Biochemist: The target is stage III sporulation protein AB from Jeotgalibacillus, possibly just one domain: MFSFGAACIILSFTLEGMRRASLLIRRRQLLLECVRLCKWMEREAVDRRATISEMVTLQKERESLLSDFLTQIENEIAEKSFDQVWKETVSTHSTFSCLSKEDTKWVEKISHAFNHIQLESLEKELKFITSGLQSAYDNACDNEGKFVKIYRTLGFITGLIAVLLLI

The starting antibody Fv is: VH: QVQLQQSGAELVKPGASVKLSCKASGYTFTSYYMNWVRQRPEQGLEWIGWINPNNGRTQYNEKFKGKATLTTDTSSSTAYMQLSRLTSEDSAVYFCARAYLVDPFDYWGQGTLVTVSA VL: DIVMTQSPATLSVTPGDRVSLSCRASQSVYDYLHWYQQKSHESPRLLIKYATTLVSGIPSRFSGSGSGSDFTLSINSVEPEDVGVYYCQNAYDSPYTFGAGTKLELK

Co-folded model of the target and the binder:
Amino acid sequence: MFSFGAACIILSFTLEGMRRASLLIRRRQLLLECVRLCKWMEREAVDRRATISEMVTLQKERESLLSDFLTQIENEIAEKSFDQVWKETVSTHSTFSCLSKEDTKWVEKISHAFNHIQLESLEKELKFITSGLQSAYDNACDNEGKFVKIYRTLGFITGLIAVLLLI
Amino acid sequence: QVQLQQSGAELVKPGASVKLSCKASGYTFTSYYMNWVRQRPEQGLEWIGWINPNNGRTQYNEKFKGKATLTTDTSSSTAYMQLSRLTSEDSAVYFCARAYLVDPFDYWGQGTLVTVSA
Amino acid sequence: DIVMTQSPATLSVTPGDRVSLSCRASQSVYDYLHWYQQKSHESPRLLIKYATTLVSGIPSRFSGSGSGSDFTLSINSVEPEDVGVYYCQNAYDSPYTFGAGTKLELK
């Protein structure tokens, strides 16, 4: 009974630490996908003159962390403007729950770039957004390097301390 | 034309450190990450890490943390890797390779042979 | 770490043969897999990016297929110049691990 209760406490804190570490890793992975997406969209829209619908369809088929999100965008784009659908979906979709508010603002800006009619303005805005996402990605790599091990270790240690305090 | 010119072969004693260089030309040095890869005799390729020359940030393979230190000099378009506390296990050819973020390594240096021998 | 397992380790072929090289990831890497060729005494060369995309300047006899955790590099009709070692690389998550390689050699 006592040993079982102690094991449960330690396990619970360890799992919370692992959950926090997982959020750091997922943030890095998702920001990387966003950088990749933004770079790809620049090439398709500027160089190949692809439409928004064509780009969303092509990227959706390329199974990624963004597939479910892009499927929702594709389903809604016929009824609302791309800018409206994108911003609403980024703010609510569970895919982006691991991002900070600042990260999310960068992802939201992607749709705003397509409000520019001129290809030169579109290209410039997408390069700017890519640079912002790249900075966020570099930060996520740094945070993962510093804190993943710490969160995993602290979960276990905090659990041990909690057991000791109940004696 | 994109070129990555690496420094020459090194023969060093165990416990020593060595600093390898990779001079880039033919492209904007700060727009691409520089990756480093190790190839030991009769073994495959091992990713060591990358450095972003624009801001100096790095990501390392955990296996090489404390062993490898990546730096750049943007004025000379040169990336550096310092290998410390060398052992015979570190005898290998070391490549630099550029990439746009995690895009594939599209251009590679010629490799630098490091031999660690008593 | 994502482990990349390549098979076979060595493949002996006759010019003109169609060959397939297998690469298996220990977990899904989606399509974030690249193929490199390394000829004797040379640096690796990028052949296929994102599992299926042939790099500009690479002969059309090379192709890539697969997604998730199982990938294949195919050479439609092997040429003598294709001798070398072929590596797949996980590019989904750090560390960006390589397979052990498949050595392609002529009989």

Where is the site?

Structural biologist: On target helices, including Arg28, Leu32, Arg36, Lys39, Arg43, Arg62 and the stretch from Gln134 to Asp142. HC and LC mark the binder's heavy and light chains, each numbered sequentially. Every structure and binding effect here is computed, not measured.

Biochemist: HC Asp103, in CDR-H3, forms a salt bridge with target Lys39. Does Asp103Asn make the association less stable?

Structural biologist: Yes, far less stable in the prediction, and no reliable pose emerges. Asparagine is similar in size but neutral, so the charge probably matters.

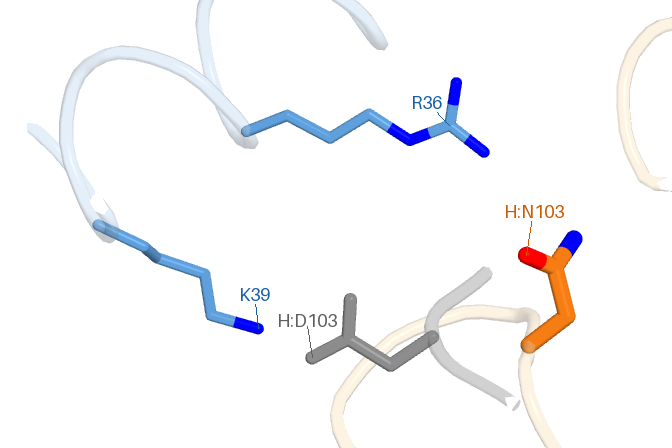
HC Asp103Asn overlaid on the earlier pose near target Arg36 and Lys39, with the old side chain gray, the new orange and target residues blue. Only one of the repeated predictions is pictured each time, with dashes for its possible hydrogen bonds; some don't hold up in repeat predictions, and the text doesn't count them.

Biochemist: HC Trp50 rests against target Cys141, and LC Tyr30 against target Glu63 and Ser64. Does HC Trp50Tyr + LC Tyr30Gln help or harm?

Structural biologist: It harms predicted binding. The pose is uncertain, and this round cannot separate the two mutations.

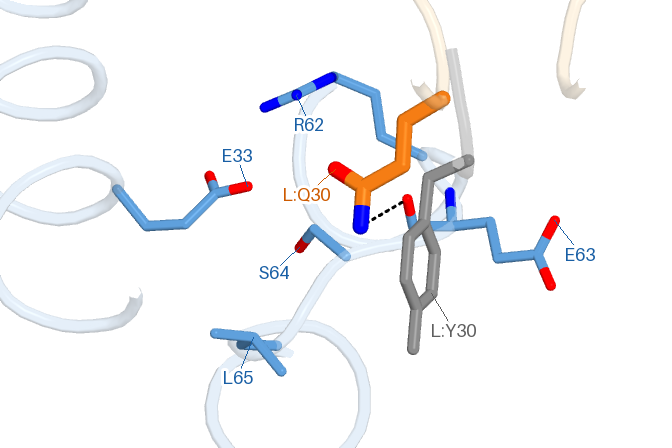
LC Tyr30Gln with target Arg62, Glu63 and Ser64.

Biochemist: HC Arg57, in CDR-H2, lies against target Asp138 and Asn139. Should Arg57Tyr bind worse than the running best?

Structural biologist: No, it should bind far better, and it becomes the running best. Tyrosine keeps both contacts, reaches target Asp142 and hydrogen-bonds to Asn139. Arginine made no salt bridge despite the nearby acids, so a neutral hydrogen-bonding group may fit better. LC contacts shift too.

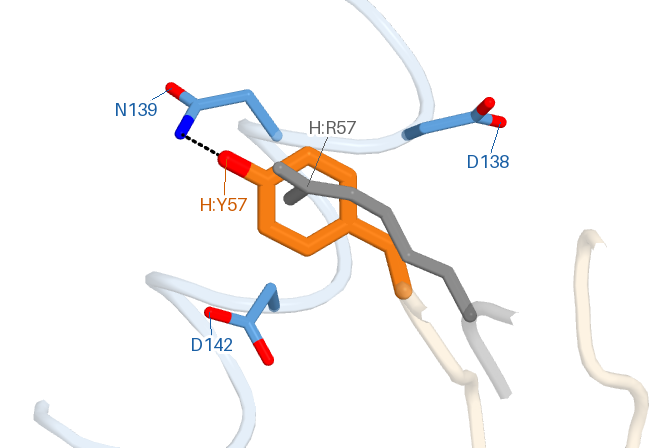
HC Arg57Tyr with target Asp138, Asn139 and Asp142.

Biochemist: HC Val102 touches target Leu32, and HC Asp103 pairs with target Lys39. Does Val102Ala + Asp103Tyr weaken binding?

Structural biologist: Yes, the predicted loss is large, with no dependable pose. Removing the charge could explain it, though the smaller alanine may contribute.

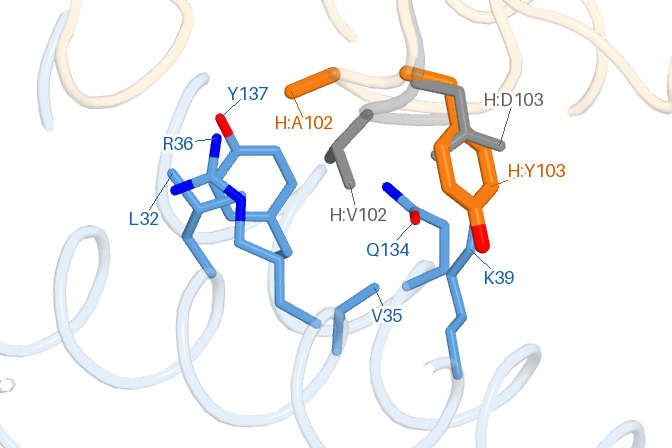
HC Val102Ala + Asp103Tyr overlaid on the earlier pose near target Leu32 and Lys39.

Biochemist: LC Tyr30 now hydrogen-bonds to the target's Glu63 backbone. LC Asp93 pairs with target Arg28 and hydrogen-bonds to Gln29. Will the target be held less tightly after Tyr30Arg + Asp93Gln?

Structural biologist: Yes, much less tightly, by prediction. The binder cannot be placed confidently. Adding a positive charge and removing a negative one plausibly clashes with this arginine-rich surface, but either mutation could be responsible.

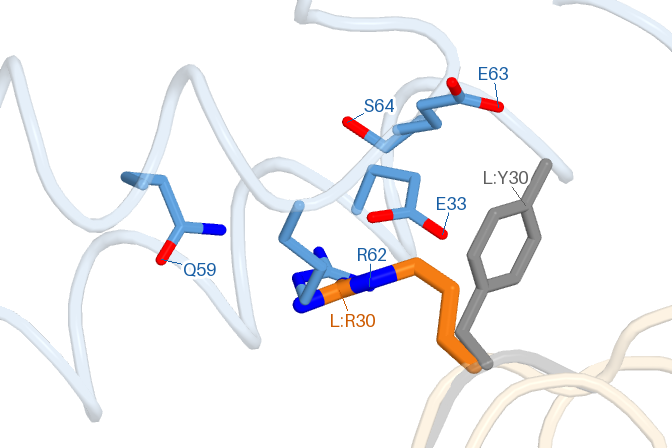
LC Tyr30Arg overlaid on the earlier pose near target Arg62 and Glu63.

Biochemist: HC Tyr33 hydrogen-bonds to target Gln134 and Asp138. Does Tyr33Phe + Asp103Leu, which also changes the HC partner of target Lys39, destabilize the complex?

Structural biologist: Yes, computed stability falls sharply, and the pose is unresolved. Both the hydroxyl and the charge disappear, so we cannot tell what the hydroxyl alone is worth.

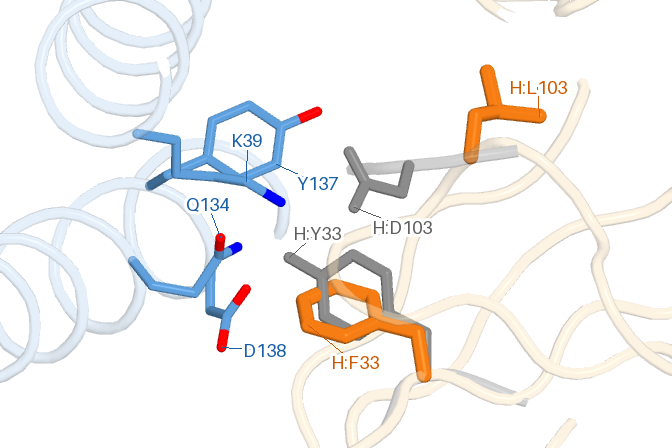
HC Tyr33Phe + Asp103Leu overlaid on the earlier pose near target Lys39, Gln134 and Asp138.

Biochemist: Take LC Tyr30Gln alone, replacing the ring against target Glu63. Tell me plainly, does it help or harm?

Structural biologist: It helps in the prediction and is carried forward. Glutamine keeps the Glu63 backbone hydrogen bond and adds one to target Arg62, while LC Tyr32 loses its own to that arginine. A flexible amide seems to suit this polar spot. That casts suspicion on HC Trp50Tyr in the second round, although the background differed.

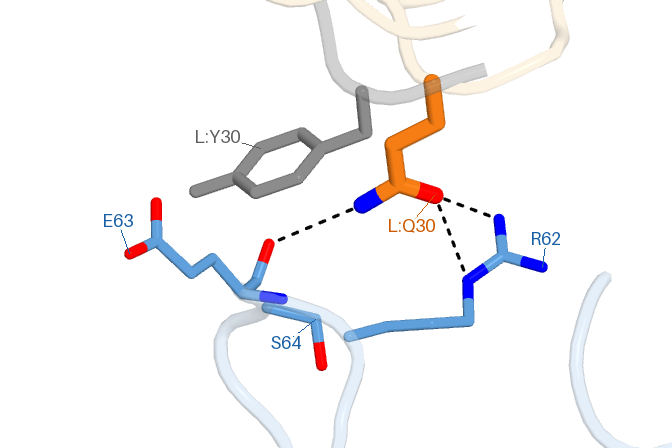
LC Tyr30Gln with target Arg62, Glu63 and Ser64.

Biochemist: HC Trp50 now lies against target Asp138 and Cys141, and LC Asp31 pairs with target Arg62. Should HC Trp50Asn + LC Asp31Trp bind worse than the running best?

Structural biologist: Yes, it should bind far worse. HC Asn50 makes no lasting contact, and LC Trp31 leans on Arg62 without a salt bridge. Lost packing and lost charge pairing may both count.

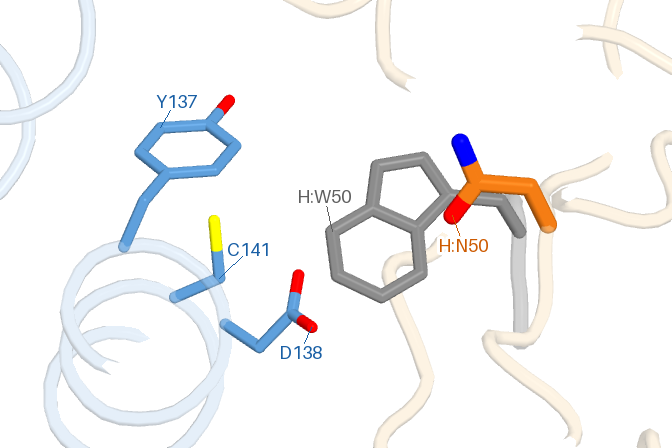
HC Trp50Asn with target Tyr137, Asp138 and Cys141.

Biochemist: Neither HC Ala99 nor HC Tyr100 consistently touches the target in the running best. Does Ala99Gly + Tyr100Asn weaken binding?

Structural biologist: No, it is predicted to strengthen it, and both mutations stay. HC Asn100 hydrogen-bonds to target Gln134, as HC Tyr33 gives up that bond, and HC Trp50 and Gln59 engage target Tyr137. Gly99 makes no steady contact but may let the loop adjust. The credit belongs to the pair.

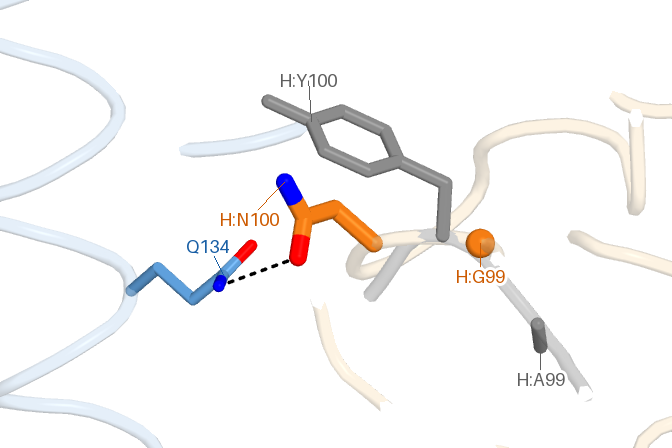
HC Ala99Gly + Tyr100Asn with target Gln134.

Biochemist: HC Tyr57 covers target Asp138, Asn139 and Asp142. Will the target be bound less tightly after Tyr57Ser?

Structural biologist: No, about equally tightly in the model, so tyrosine stays. Serine still touches Asp138 and hydrogen-bonds to Asp142. The ring appears dispensable, and the earlier gain may reflect having a neutral hydroxyl group, or simply removing arginine.

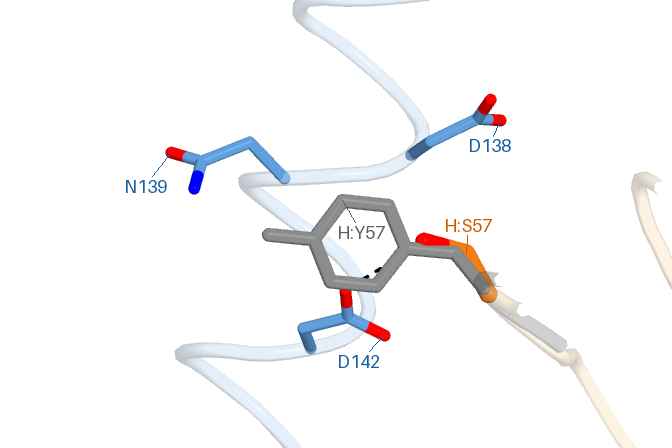
HC Tyr57Ser with target Asp138, Asn139 and Asp142.

Biochemist: HC Tyr33 touches target Gln134 and hydrogen-bonds to Asp138, while LC Tyr50 rests on target Arg43. Does HC Tyr33Leu + LC Tyr50Glu make the association less stable?

Structural biologist: Yes, it is predicted to be less stable. LC Glu50 gains a salt bridge with Arg43, but HC Leu33 keeps only the Gln134 contact. Losing the hold on Asp138 may outweigh the new bridge, though neither mutation is tested alone.

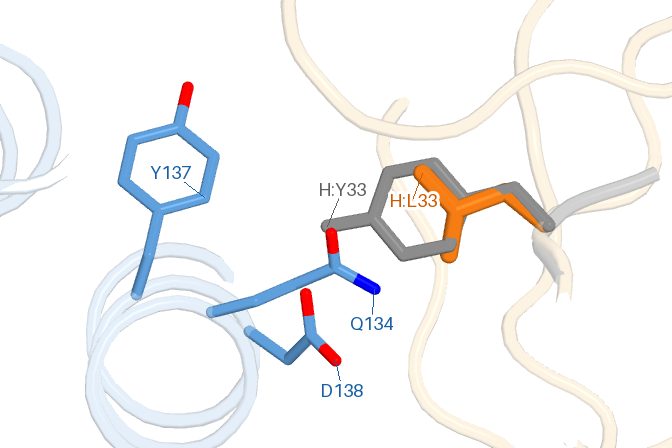
HC Tyr33Leu with target Gln134, Tyr137 and Asp138.

Biochemist: HC Leu101 nestles among target Leu32, Val35, Gln134 and Tyr137, and LC Tyr50 still meets target Arg43. Does HC Leu101His + LC Tyr50Leu help or harm?

Structural biologist: Neither, really, as modelled, so the running best stands. Histidine leaves Leu32 and Val35 but hydrogen-bonds to target Asp138 and, through backbone, to Lys39. LC Leu50 still touches Arg43. Polar contacts may compensate for the lost hydrophobic ones.

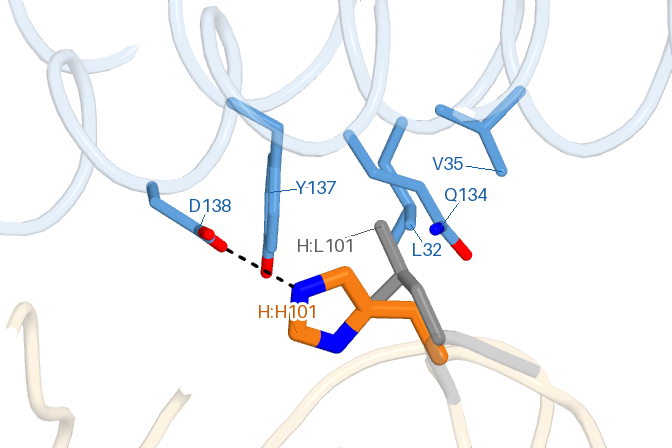
HC Leu101His with target Leu32, Val35, Gln134, Tyr137 and Asp138.

Biochemist: HC Tyr57 hydrogen-bonds to target Asn139, and HC Asp103 still pairs with target Lys39. Should Tyr57Phe + Asp103Asn bind worse than the running best?

Structural biologist: Yes, it is expected to bind far worse, with no trustworthy pose. Asp103Asn alone does similar damage in the first round, so this says little about phenylalanine.

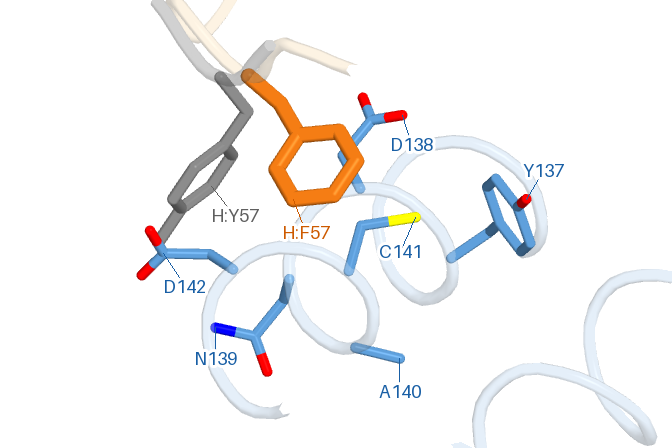
HC Tyr57Phe overlaid on the earlier pose near target Asp138, Asn139 and Asp142.

Biochemist: Does HC Asp103Glu, at that same salt bridge with target Lys39, weaken binding?

Structural biologist: No, predicted binding looks unaffected, and aspartate stays. Glutamate preserves the bridge and also packs against the lysine. Given the losses with every neutral replacement, charge seems to matter more than length.

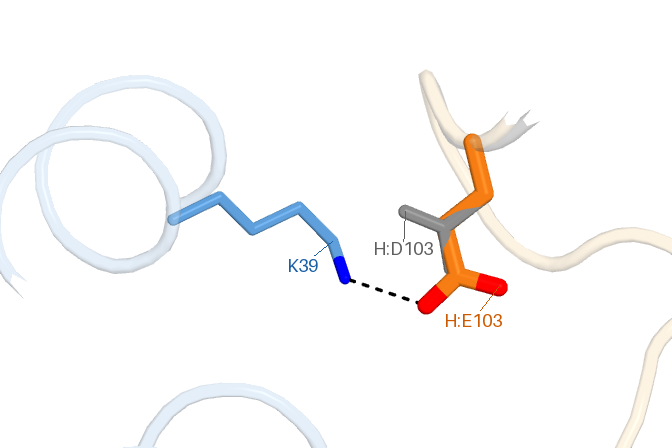
HC Asp103Glu with target Lys39.

Biochemist: Which design comes out best overall?

Structural biologist: The one carrying HC Arg57Tyr + Ala99Gly + Tyr100Asn and LC Tyr30Gln. It is predicted to bind far better than the start, with a confidently modelled interface. Its sequence is: VH: QVQLQQSGAELVKPGASVKLSCKASGYTFTSYYMNWVRQRPEQGLEWIGWINPNNGYTQYNEKFKGKATLTTDTSSSTAYMQLSRLTSEDSAVYFCARGNLVDPFDYWGQGTLVTVSA VL: DIVMTQSPATLSVTPGDRVSLSCRASQSVQDYLHWYQQKSHESPRLLIKYATTLVSGIPSRFSGSGSGSDFTLSINSVEPEDVGVYYCQNAYDSPYTFGAGTKLELK

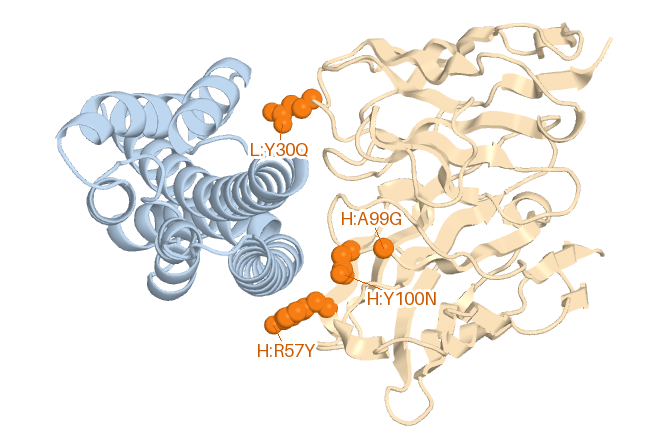
The final complex, with the target pale blue, the binder pale orange and side chains changed from the start as orange spheres.

Biochemist: What does this target want from a binder?

Structural biologist: The predictions favor acids facing its basic residues. The clearest case is aspartate or glutamate at HC 103, opposite target Lys39. LC Asp31 pairs with target Arg43 and Arg62, and LC Asp93 with target Arg28, though both are only changed alongside other mutations.

Around target Gln134 to Asp142, they favor neutral hydrogen-bonding side chains: HC Tyr33, Asn52 and Asn55 at Asp138, tyrosine or serine at HC 57, and HC Asn100 together with Gly99. Glutamine suits LC 30, beside target Arg62. HC Trp50 and Leu101 supply packing around target Tyr137, although HC His101 with LC Leu50 is tolerated.

Above all, the predictions argue against neutralizing HC 103, and also against arginine at HC 57. More tentatively, they discourage shrinking HC Trp50, removing the HC Tyr33 hydroxyl or making the LC contact surface more positive.